# A nanobody against the strand edge of a ribosome hibernation factor

An exposed β-sheet presents a partner with mixed chemistry. Acidic and basic side chains lie beside hydrocarbon patches and backbone groups, and any polar group that gives up water needs a hydrogen bond in return. The nanobody in this study faced such a site, made of strands and adjoining loops, on the ribosome hibernation promoting factor of Candidatus Marinimicrobia.

Target sequence: MFTGRHIPGPVDRINPITRTEATMRVEITARHLNVSDKMKQYVQDELNRLTKVFERIIDIHVIIEDAEAGQVKTELIVNVPGKTLTVEEKSRELTKAIDQVVGKMVRQLKKYKDKFKE

Starting nanobody: QVQLVESGGGLVQAGGSLRLSCTASGYTFSINKMAWYRQAPGKERELVAAISNLGGTYYADSVKGRFTISRDNTKNTVSLQMDSLKPEDTAVYYCNANIRRGSDVDTLEFWGQGTQVTVSS

Backbone model:
Amino acid sequence: MFTGRHIPGPVDRINPITRTEATMRVEITARHLNVSDKMKQYVQDELNRLTKVFERIIDIHVIIEDAEAGQVKTELIVNVPGKTLTVEEKSRELTKAIDQVVGKMVRQLKKYKDKFKE
Amino acid sequence: QVQLVESGGGLVQAGGSLRLSCTASGYTFSINKMAWYRQAPGKERELVAAISNLGGTYYADSVKGRFTISRDNTKNTVSLQMDSLKPEDTAVYYCNANIRRGSDVDTLEFWGQGTQVTVSS
Repeated sequence: MFTGRHIPGPVDRINPITRTEATMRVEITARHLNVSDKMKQYVQDELNRLTKVFERIIDIHVIIEDAEAGQVKTELIVNVPGKTLTVEEKSRELTKAIDQVVGKMVRQLKKYKDKFKE
Repeated sequence: QVQLVESGGGLVQAGGSLRLSCTASGYTFSINKMAWYRQAPGKERELVAAISNLGGTYYADSVKGRFTISRDNTKNTVSLQMDSLKPEDTAVYYCNANIRRGSDVDTLEFWGQGTQVTVSS
């Protein structure tokens, strides 16, 4: 009677921030600059999408830091069961730096995931 | 240079408990994840439990509810409390650490020498 196949409609997805039994945790650290609550929410939402790439992520830590020449340095650290993955980028725009590190991390997570399939 | 030293292995009757300990030296604060693996005779090494510097944990299905991983950052020690032990838990248990050195570079991985756990029926 179980129908574990693809069924159109909403897939039950628990927001890691609201889950009481969360196996994944996201932390945002801002150093030497102010990050608005709206921007923090944007960052949180972008980082939560990483779980679609690899469901066994233990936690995610992003460090946002003021850098020279009006740039923002963003470092993204992702702990998975067998490894810790890190990427970083700089940009004058925080949203661009976030998009870039998320893109880099997606590629690293896919490589990691492929090693476990083989 | 990082060194991992395990202790706490031994022989125990089924249903009993053991507590493994692993102390890391040479690095502090930059150890991003510590873990316990095990390898039984004739089997591949498997991840048993992991804990990150942020306190997130992972447990293999075979040990959930029986094993508890914990970490003391002030002593750079990870522990594995193993309760309700079964003969199937018999293995060499290895401590593992992932240490971040910087951005865009794979983390460094270190292993302990292993400690034997034997569960008799």

All structures and binding outcomes here were predicted in silico from a model of the interface, and none was measured. Numbering runs sequentially along each chain, not by an antibody scheme. Each candidate was built on and compared with the reference, the best design so far. Substitutions always refer to the binder, and target residues are marked as such.

## The CDR2 turn and the flanking loops

The first candidate was G55N/T57L. In the starting reference, G55 only grazed target R25, and T57 grazed target I58. Predicted binding resembled that of the reference. Both new side chains stayed peripheral, which probably explained the tolerance.

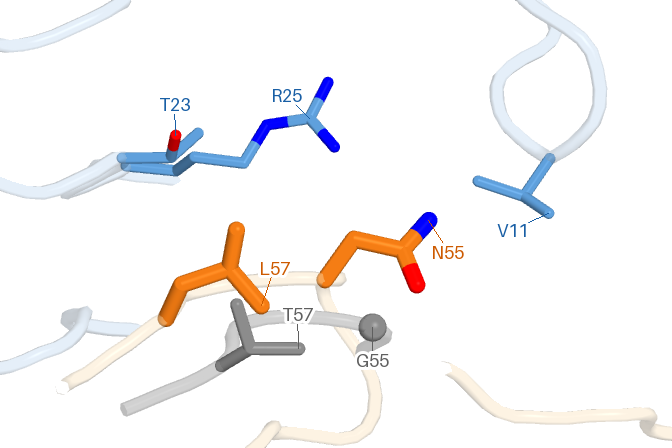
G55N/T57L near target T23 and R25, with old side chains in gray, new ones in orange and target residues in blue. Only one of the repeated predictions is pictured each time, with dashes for its possible hydrogen bonds; the text goes by what most predictions agree on, which may be fewer bonds.

G56Y/Y58G moved an aromatic ring along CDR2. G56 had lain at the edge of target R25, I58 and D59, while Y58 rested on target I58 and P81. The pair was expected to make binding far weaker. No reliable complex emerged. Removing the ring may have uncovered a nonpolar patch, or the new tyrosine may have crowded the turn.

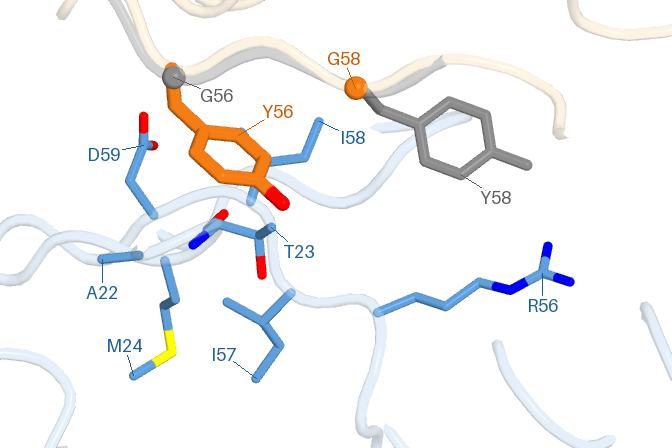
G56Y/Y58G laid onto the earlier pose, near target R56, I58 and D59.

T57I/V105I enlarged two residues that had scarcely reached target I58 and T86, respectively. For predicted binding, this was a non-event. I105 lay against target T86 and V87 and made a backbone hydrogen bond to the former, but these contacts brought no evident benefit.

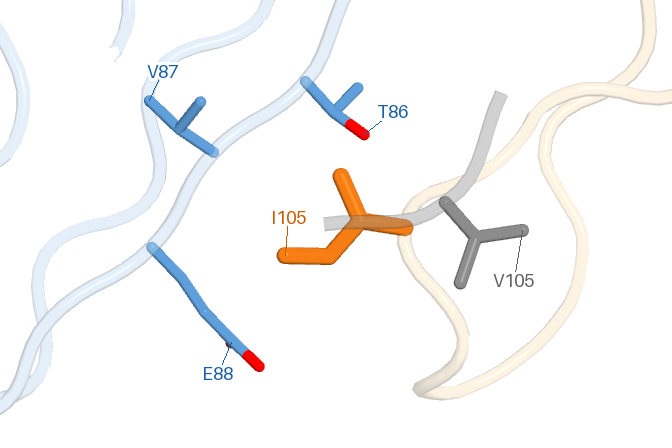
V105I beside target T86, V87 and E88.

K33S/S103V replaced a lysine that covered target P81, G82 and K83, hydrogen-bonding to the proline's backbone, and a serine bonded to target E88. The modelled binder was rendered neither more nor less potent. S33 made little contact, whereas V103 settled on target T86 to E88 and binder D104 paired with the backbone of target T86. Gains and losses may have cancelled.

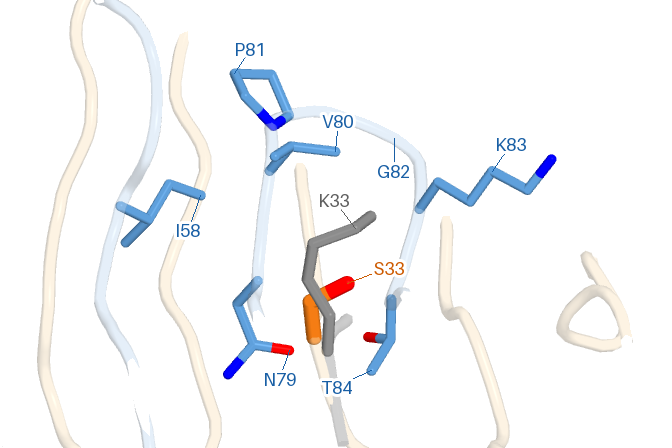
K33S near target N79 to T84.

In A50L/R100Y/G102M, the central residue, R100, had formed a salt bridge with target E75 and lain across target I77 and T86. A50 had skirted target I58 and P81, and G102 target E75 and T86. Interaction was predicted to be strongly disfavoured. With no trustworthy pose, the lost charge pair and the added bulk remained equally plausible causes.

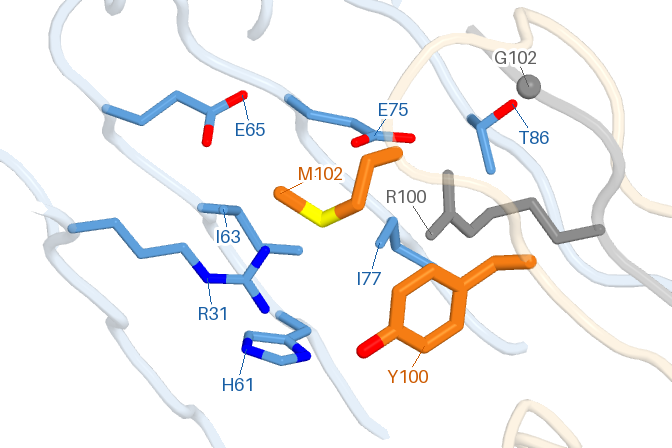
R100Y/G102M near target E75, I77 and T86.

## The surroundings of target D59

L54A/N98G shortened two side chains. L54 had leaned on target E27, D59 and H61, with its backbone bonded to target R25, and N98 had brushed target G82 to T84. Predicted affinity fell sharply. The complex could not be placed with confidence, so reduced packing could not be separated from a more flexible CDR3.

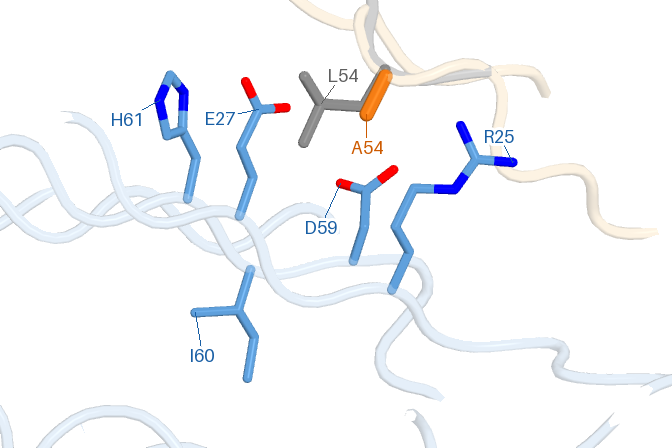
L54A laid onto the earlier pose, near target R25, E27, D59 and H61.

L54E/D104S/T107G changed the same leucine, along with D104, which had a salt bridge to target K104, and T107, which bonded to the backbone of target T84. Computed binding trailed far behind the reference. No dependable pose was found. A carboxylate beside target E27 and D59 might have been repelled, though two polar anchors were also removed.

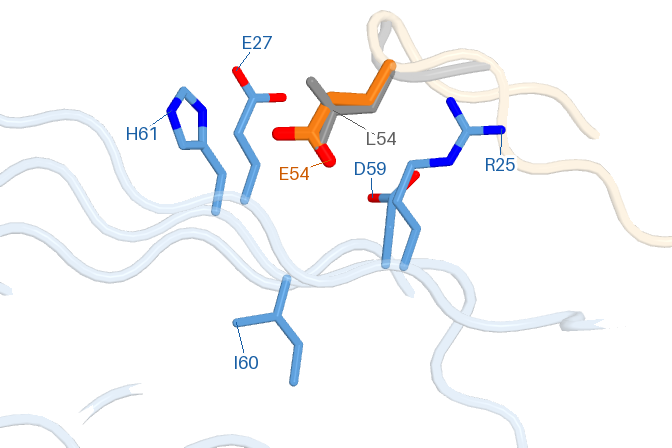
L54E laid onto the earlier pose, near target R25, E27 and D59.

L54K/T57M put the opposite charge in the leucine's place and lengthened the threonine at the fringe of target I58. The change was expected to weaken binding. Again the pose was uncertain. Despite the nearby acids, lysine may have suffered from desolvation or from the proximity of target R25.

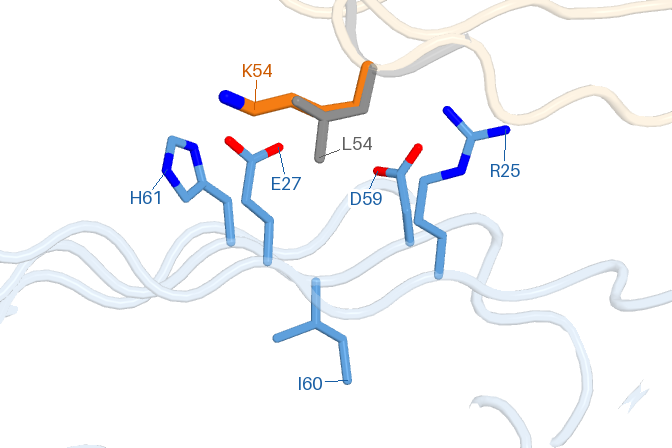
L54K laid onto the earlier pose, near target R25, E27 and D59.

S52K/G56P replaced a serine that hydrogen-bonded to target D59 and touched target N79, together with the glycine beside target R25, I58 and D59. It amounted to a large predicted loss. No convincing complex formed. Lysine may have been too long for the serine's niche, and proline may have distorted the turn.

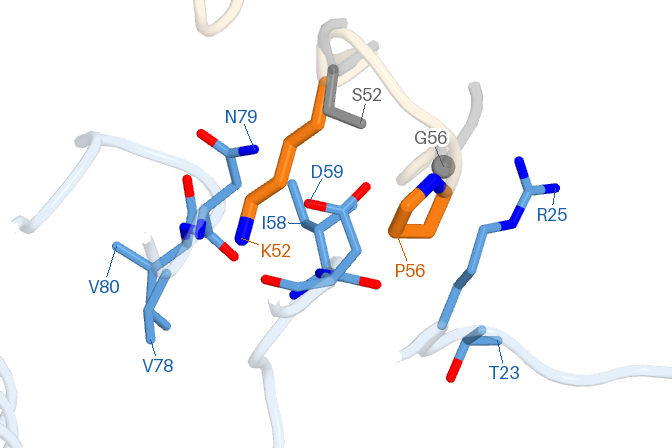
S52K/G56P laid onto the earlier pose, near target R25, D59 and N79.

## The target loop and strand from N79 to E88

N53S/N98Q altered two asparagines in slight contact, N53 with target N79 and N98 with target G82 to T84. Predicted potency was essentially unchanged. Q98 reached target K83 and the backbone of target T84, while S53 kept no steady contact. The new hydrogen bond perhaps only repaid the cost of shedding water.

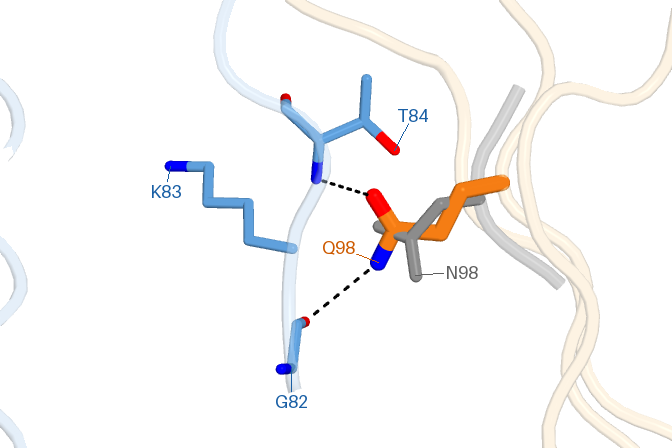
N98Q beside target G82, K83 and T84.

V105I/T107V combined a change at the margin of target T86 with removal of the hydroxyl from T107, which had bonded to the backbone of target T84. Interaction was predicted to be favoured, and this candidate became the reference. The pose shifted, leaving V107 against target T84 and I105 without a steady partner, and bringing binder K64 near the like-charged target R56. Valine may have been cheaper to bury than threonine. The earlier neutral candidate containing V105I also pointed to position 107, without isolating it.

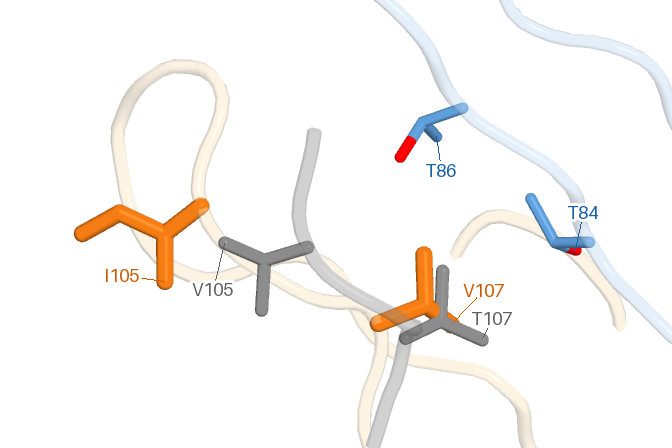
V105I/T107V near target T84 and T86, with the old binder laid onto the new pose.

N32L/K33L/R100M made three polar positions hydrophobic. N32 had touched target T84, K33 had covered target P81 to K83, and R100 had paired with target E75. Predicted affinity rose, and the reference moved to this design. In another shifted pose, L33 lay on target N79 and G82, while L32 made little contact. M100 nestled against target K83, L85 and Q108, its backbone pairing with target T84 and T86. This strand-like pairing, and the separation of binder K64 from target R56, may have outweighed the lost salt bridge.

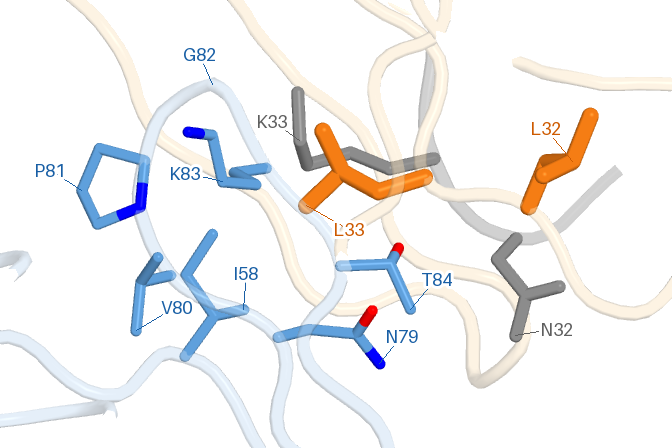
N32L/K33L near target N79 to T84.

N53S/L54S/M100T trimmed N53, now bonded to target H61 and N79, L54, still on target E27, D59 and H61, and the newly packed methionine. Modelled binding fell well short of the reference. Both serines made only faint contact, and binder G56 lost a backbone bond to target D59. T100 kept the backbone pairing and bonded to target K83, but gave up the packing on target L85 and Q108. Loosening both loops together probably cost too much.

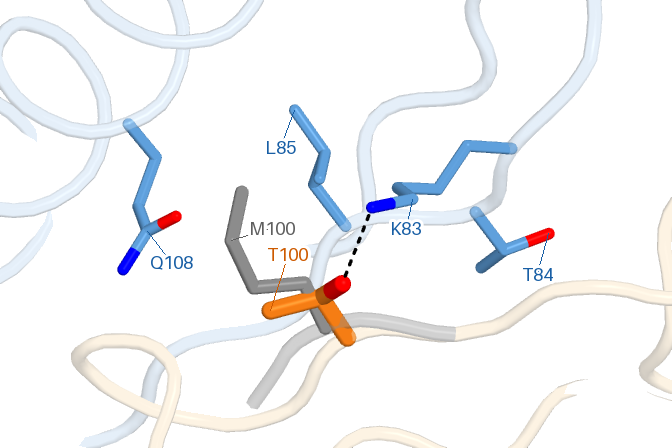
M100T near target K83, T84, L85 and Q108.

M100R/G102T restored the arginine in place of that methionine and replaced a glycine whose backbone bonded to target T86 and Q108. The pair was expected to tighten binding, and it was carried forward. The pose moved again, and R100 recovered its salt bridge with target E75, while T102 had no lasting contact. Binder L33 gained target K83, and the binder's N98 bonded to the backbone of target T84. The charge pair may have worked better alongside the leucines of CDR1.

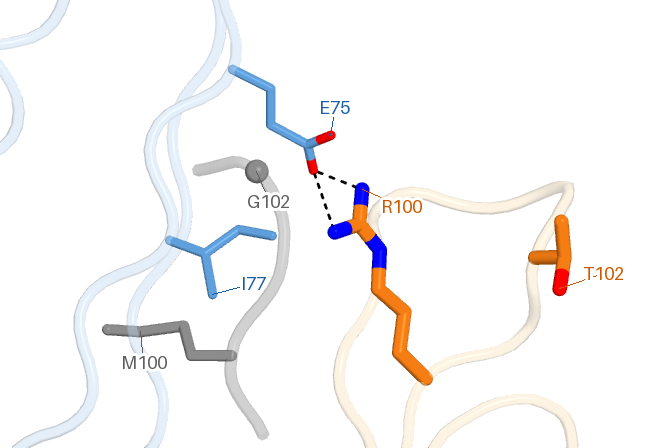
M100R/G102T near target E75 and I77, with the old binder laid onto the new pose.

## The polar contacts of CDR2 and CDR3

L54S/N96Q changed a leucine now resting on target R25, E27 and D59 and an asparagine just within reach of target G82. This was a predicted gain, and it supplied the next reference. S54 hydrogen-bonded to target D59, and the longer Q96 reached the backbone of target G82, as did binder N98. Serine had made no such bond in its earlier candidate, so its value apparently depended on the pose and its neighbours.

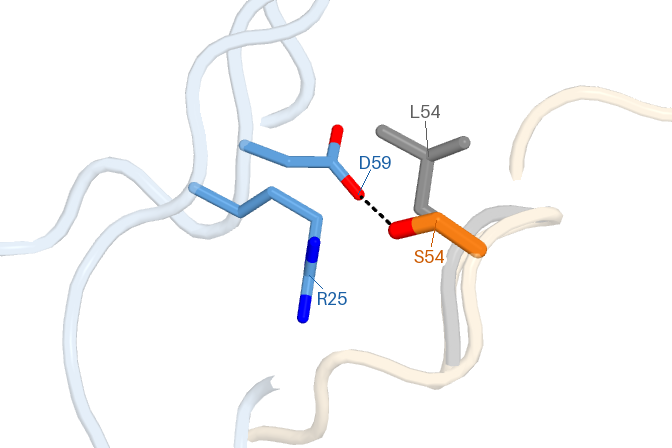
L54S near target R25 and D59, with the old binder laid onto the new pose.

S52I/I105L removed the other hydroxyl bonded to target D59 and reshaped an isoleucine that now lay on target E75 and E88. The binder was rendered far less potent in the prediction. The pose slid, I52 pressed on target D59, binder S54 lost its bond there, and L105 lost steady contact. A carboxylate covered by hydrocarbon and deprived of both serine partners was a likely penalty.

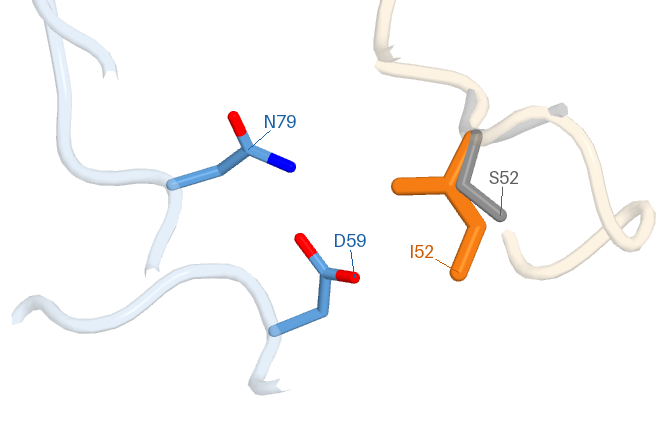
S52I near target D59 and N79, with the old binder laid onto the new pose.

Q96N/I105V returned two positions to their starting residues, replacing the glutamine bonded to target G82 and the isoleucine on target E75 and E88. Interaction was predicted to be unaffected, so the reference stood. Both contacts faded, as did the bond from binder N98 to target G82, but binder Y37 took up that backbone. This hinted that S54 had contributed more than Q96 to the earlier gain.

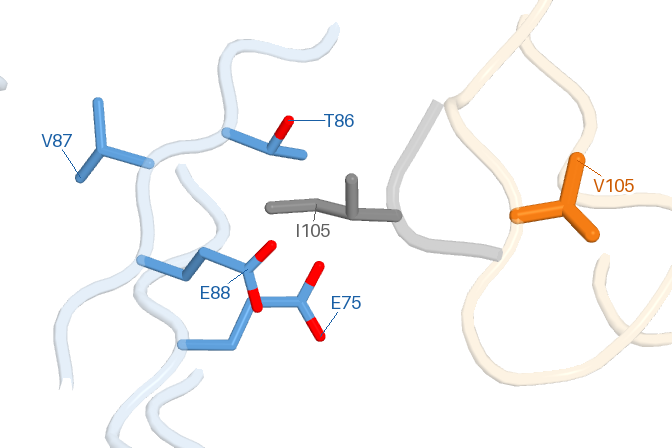
I105V near target E75, T86 and E88.

L33T/N98L/V107L altered a cluster. L33 had covered target N79, G82 and K83, N98 had bonded to the backbone of target G82 and T84, and V107 had rested on target T84. Predicted affinity dropped steeply. No credible pose remained. Leucine could not have supplied the amide's hydrogen bonds, although the other substitutions may have shared the blame.

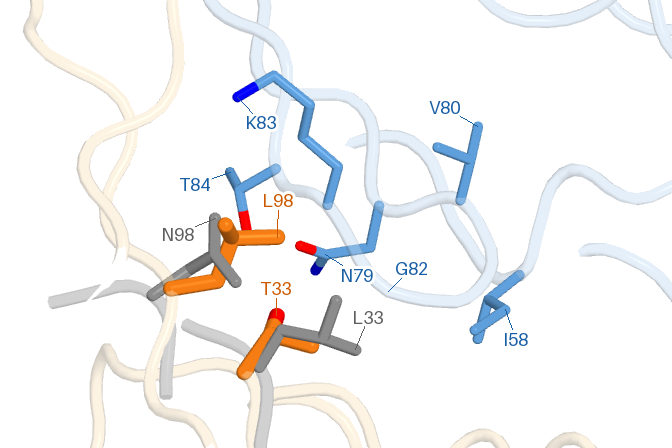
L33T/N98L laid onto the earlier pose, near target N79 and G82 to T84.

Y58W/N98T/R100N replaced the tyrosine lying on target R56, P81 and F116, the same backbone-binding asparagine, and the arginine paired with target E75. Predicted binding lagged far behind the reference. The pose was too uncertain to apportion the loss among a larger ring, a shorter polar group and a missing charge.

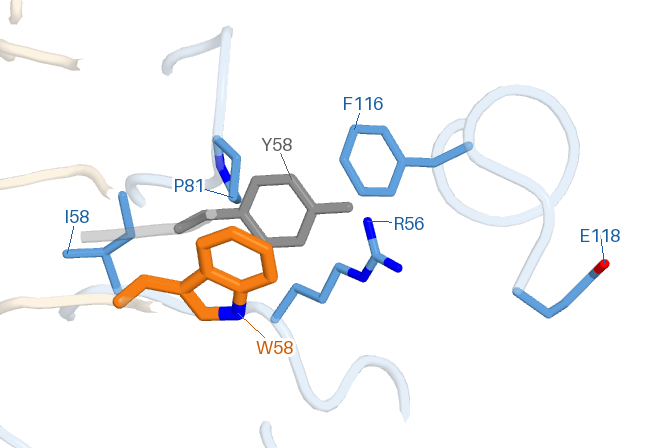
Y58W near target R56, P81 and F116.

## The assembled interface

The best design was the one produced by L54S/N96Q. It differed from the start by N32L/K33L/L54S/N96Q/G102T/V105I/T107V, had a confidently modelled interface, and was predicted to bind far better.

Final nanobody: QVQLVESGGGLVQAGGSLRLSCTASGYTFSILLMAWYRQAPGKERELVAAISNSGGTYYADSVKGRFTISRDNTKNTVSLQMDSLKPEDTAVYYCQANIRRTSDIDVLEFWGQGTQVTVSS

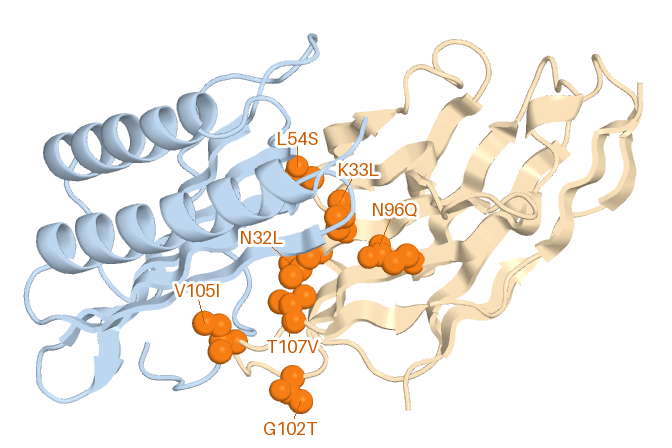
The final complex, with the target in pale blue, the binder in pale orange and side chains that differ from the start as orange spheres.

The predictions favoured small hydroxyl residues at binder positions 52 and 54, directed at target D59. Around the target's N79 to T84 segment, they favoured nonpolar cover from binder L32, L33, L47 and V107, with the ring of Y58 over target P81 and F116. An amide at binder position 98 served the exposed backbone of target G82 and T84. Salt bridges from binder R100 to target E75 and from binder E109 to target K83 completed the site, although methionine had served at 100 in another pose. Binder positions 55, 57, 96 and 105 tolerated some variation.

The predictions argued against bulk at binder positions 52 and 56, charge at 54, replacing Y58, and losing the amide at 98. Each of these warnings came from combined substitutions, so each remained an inference.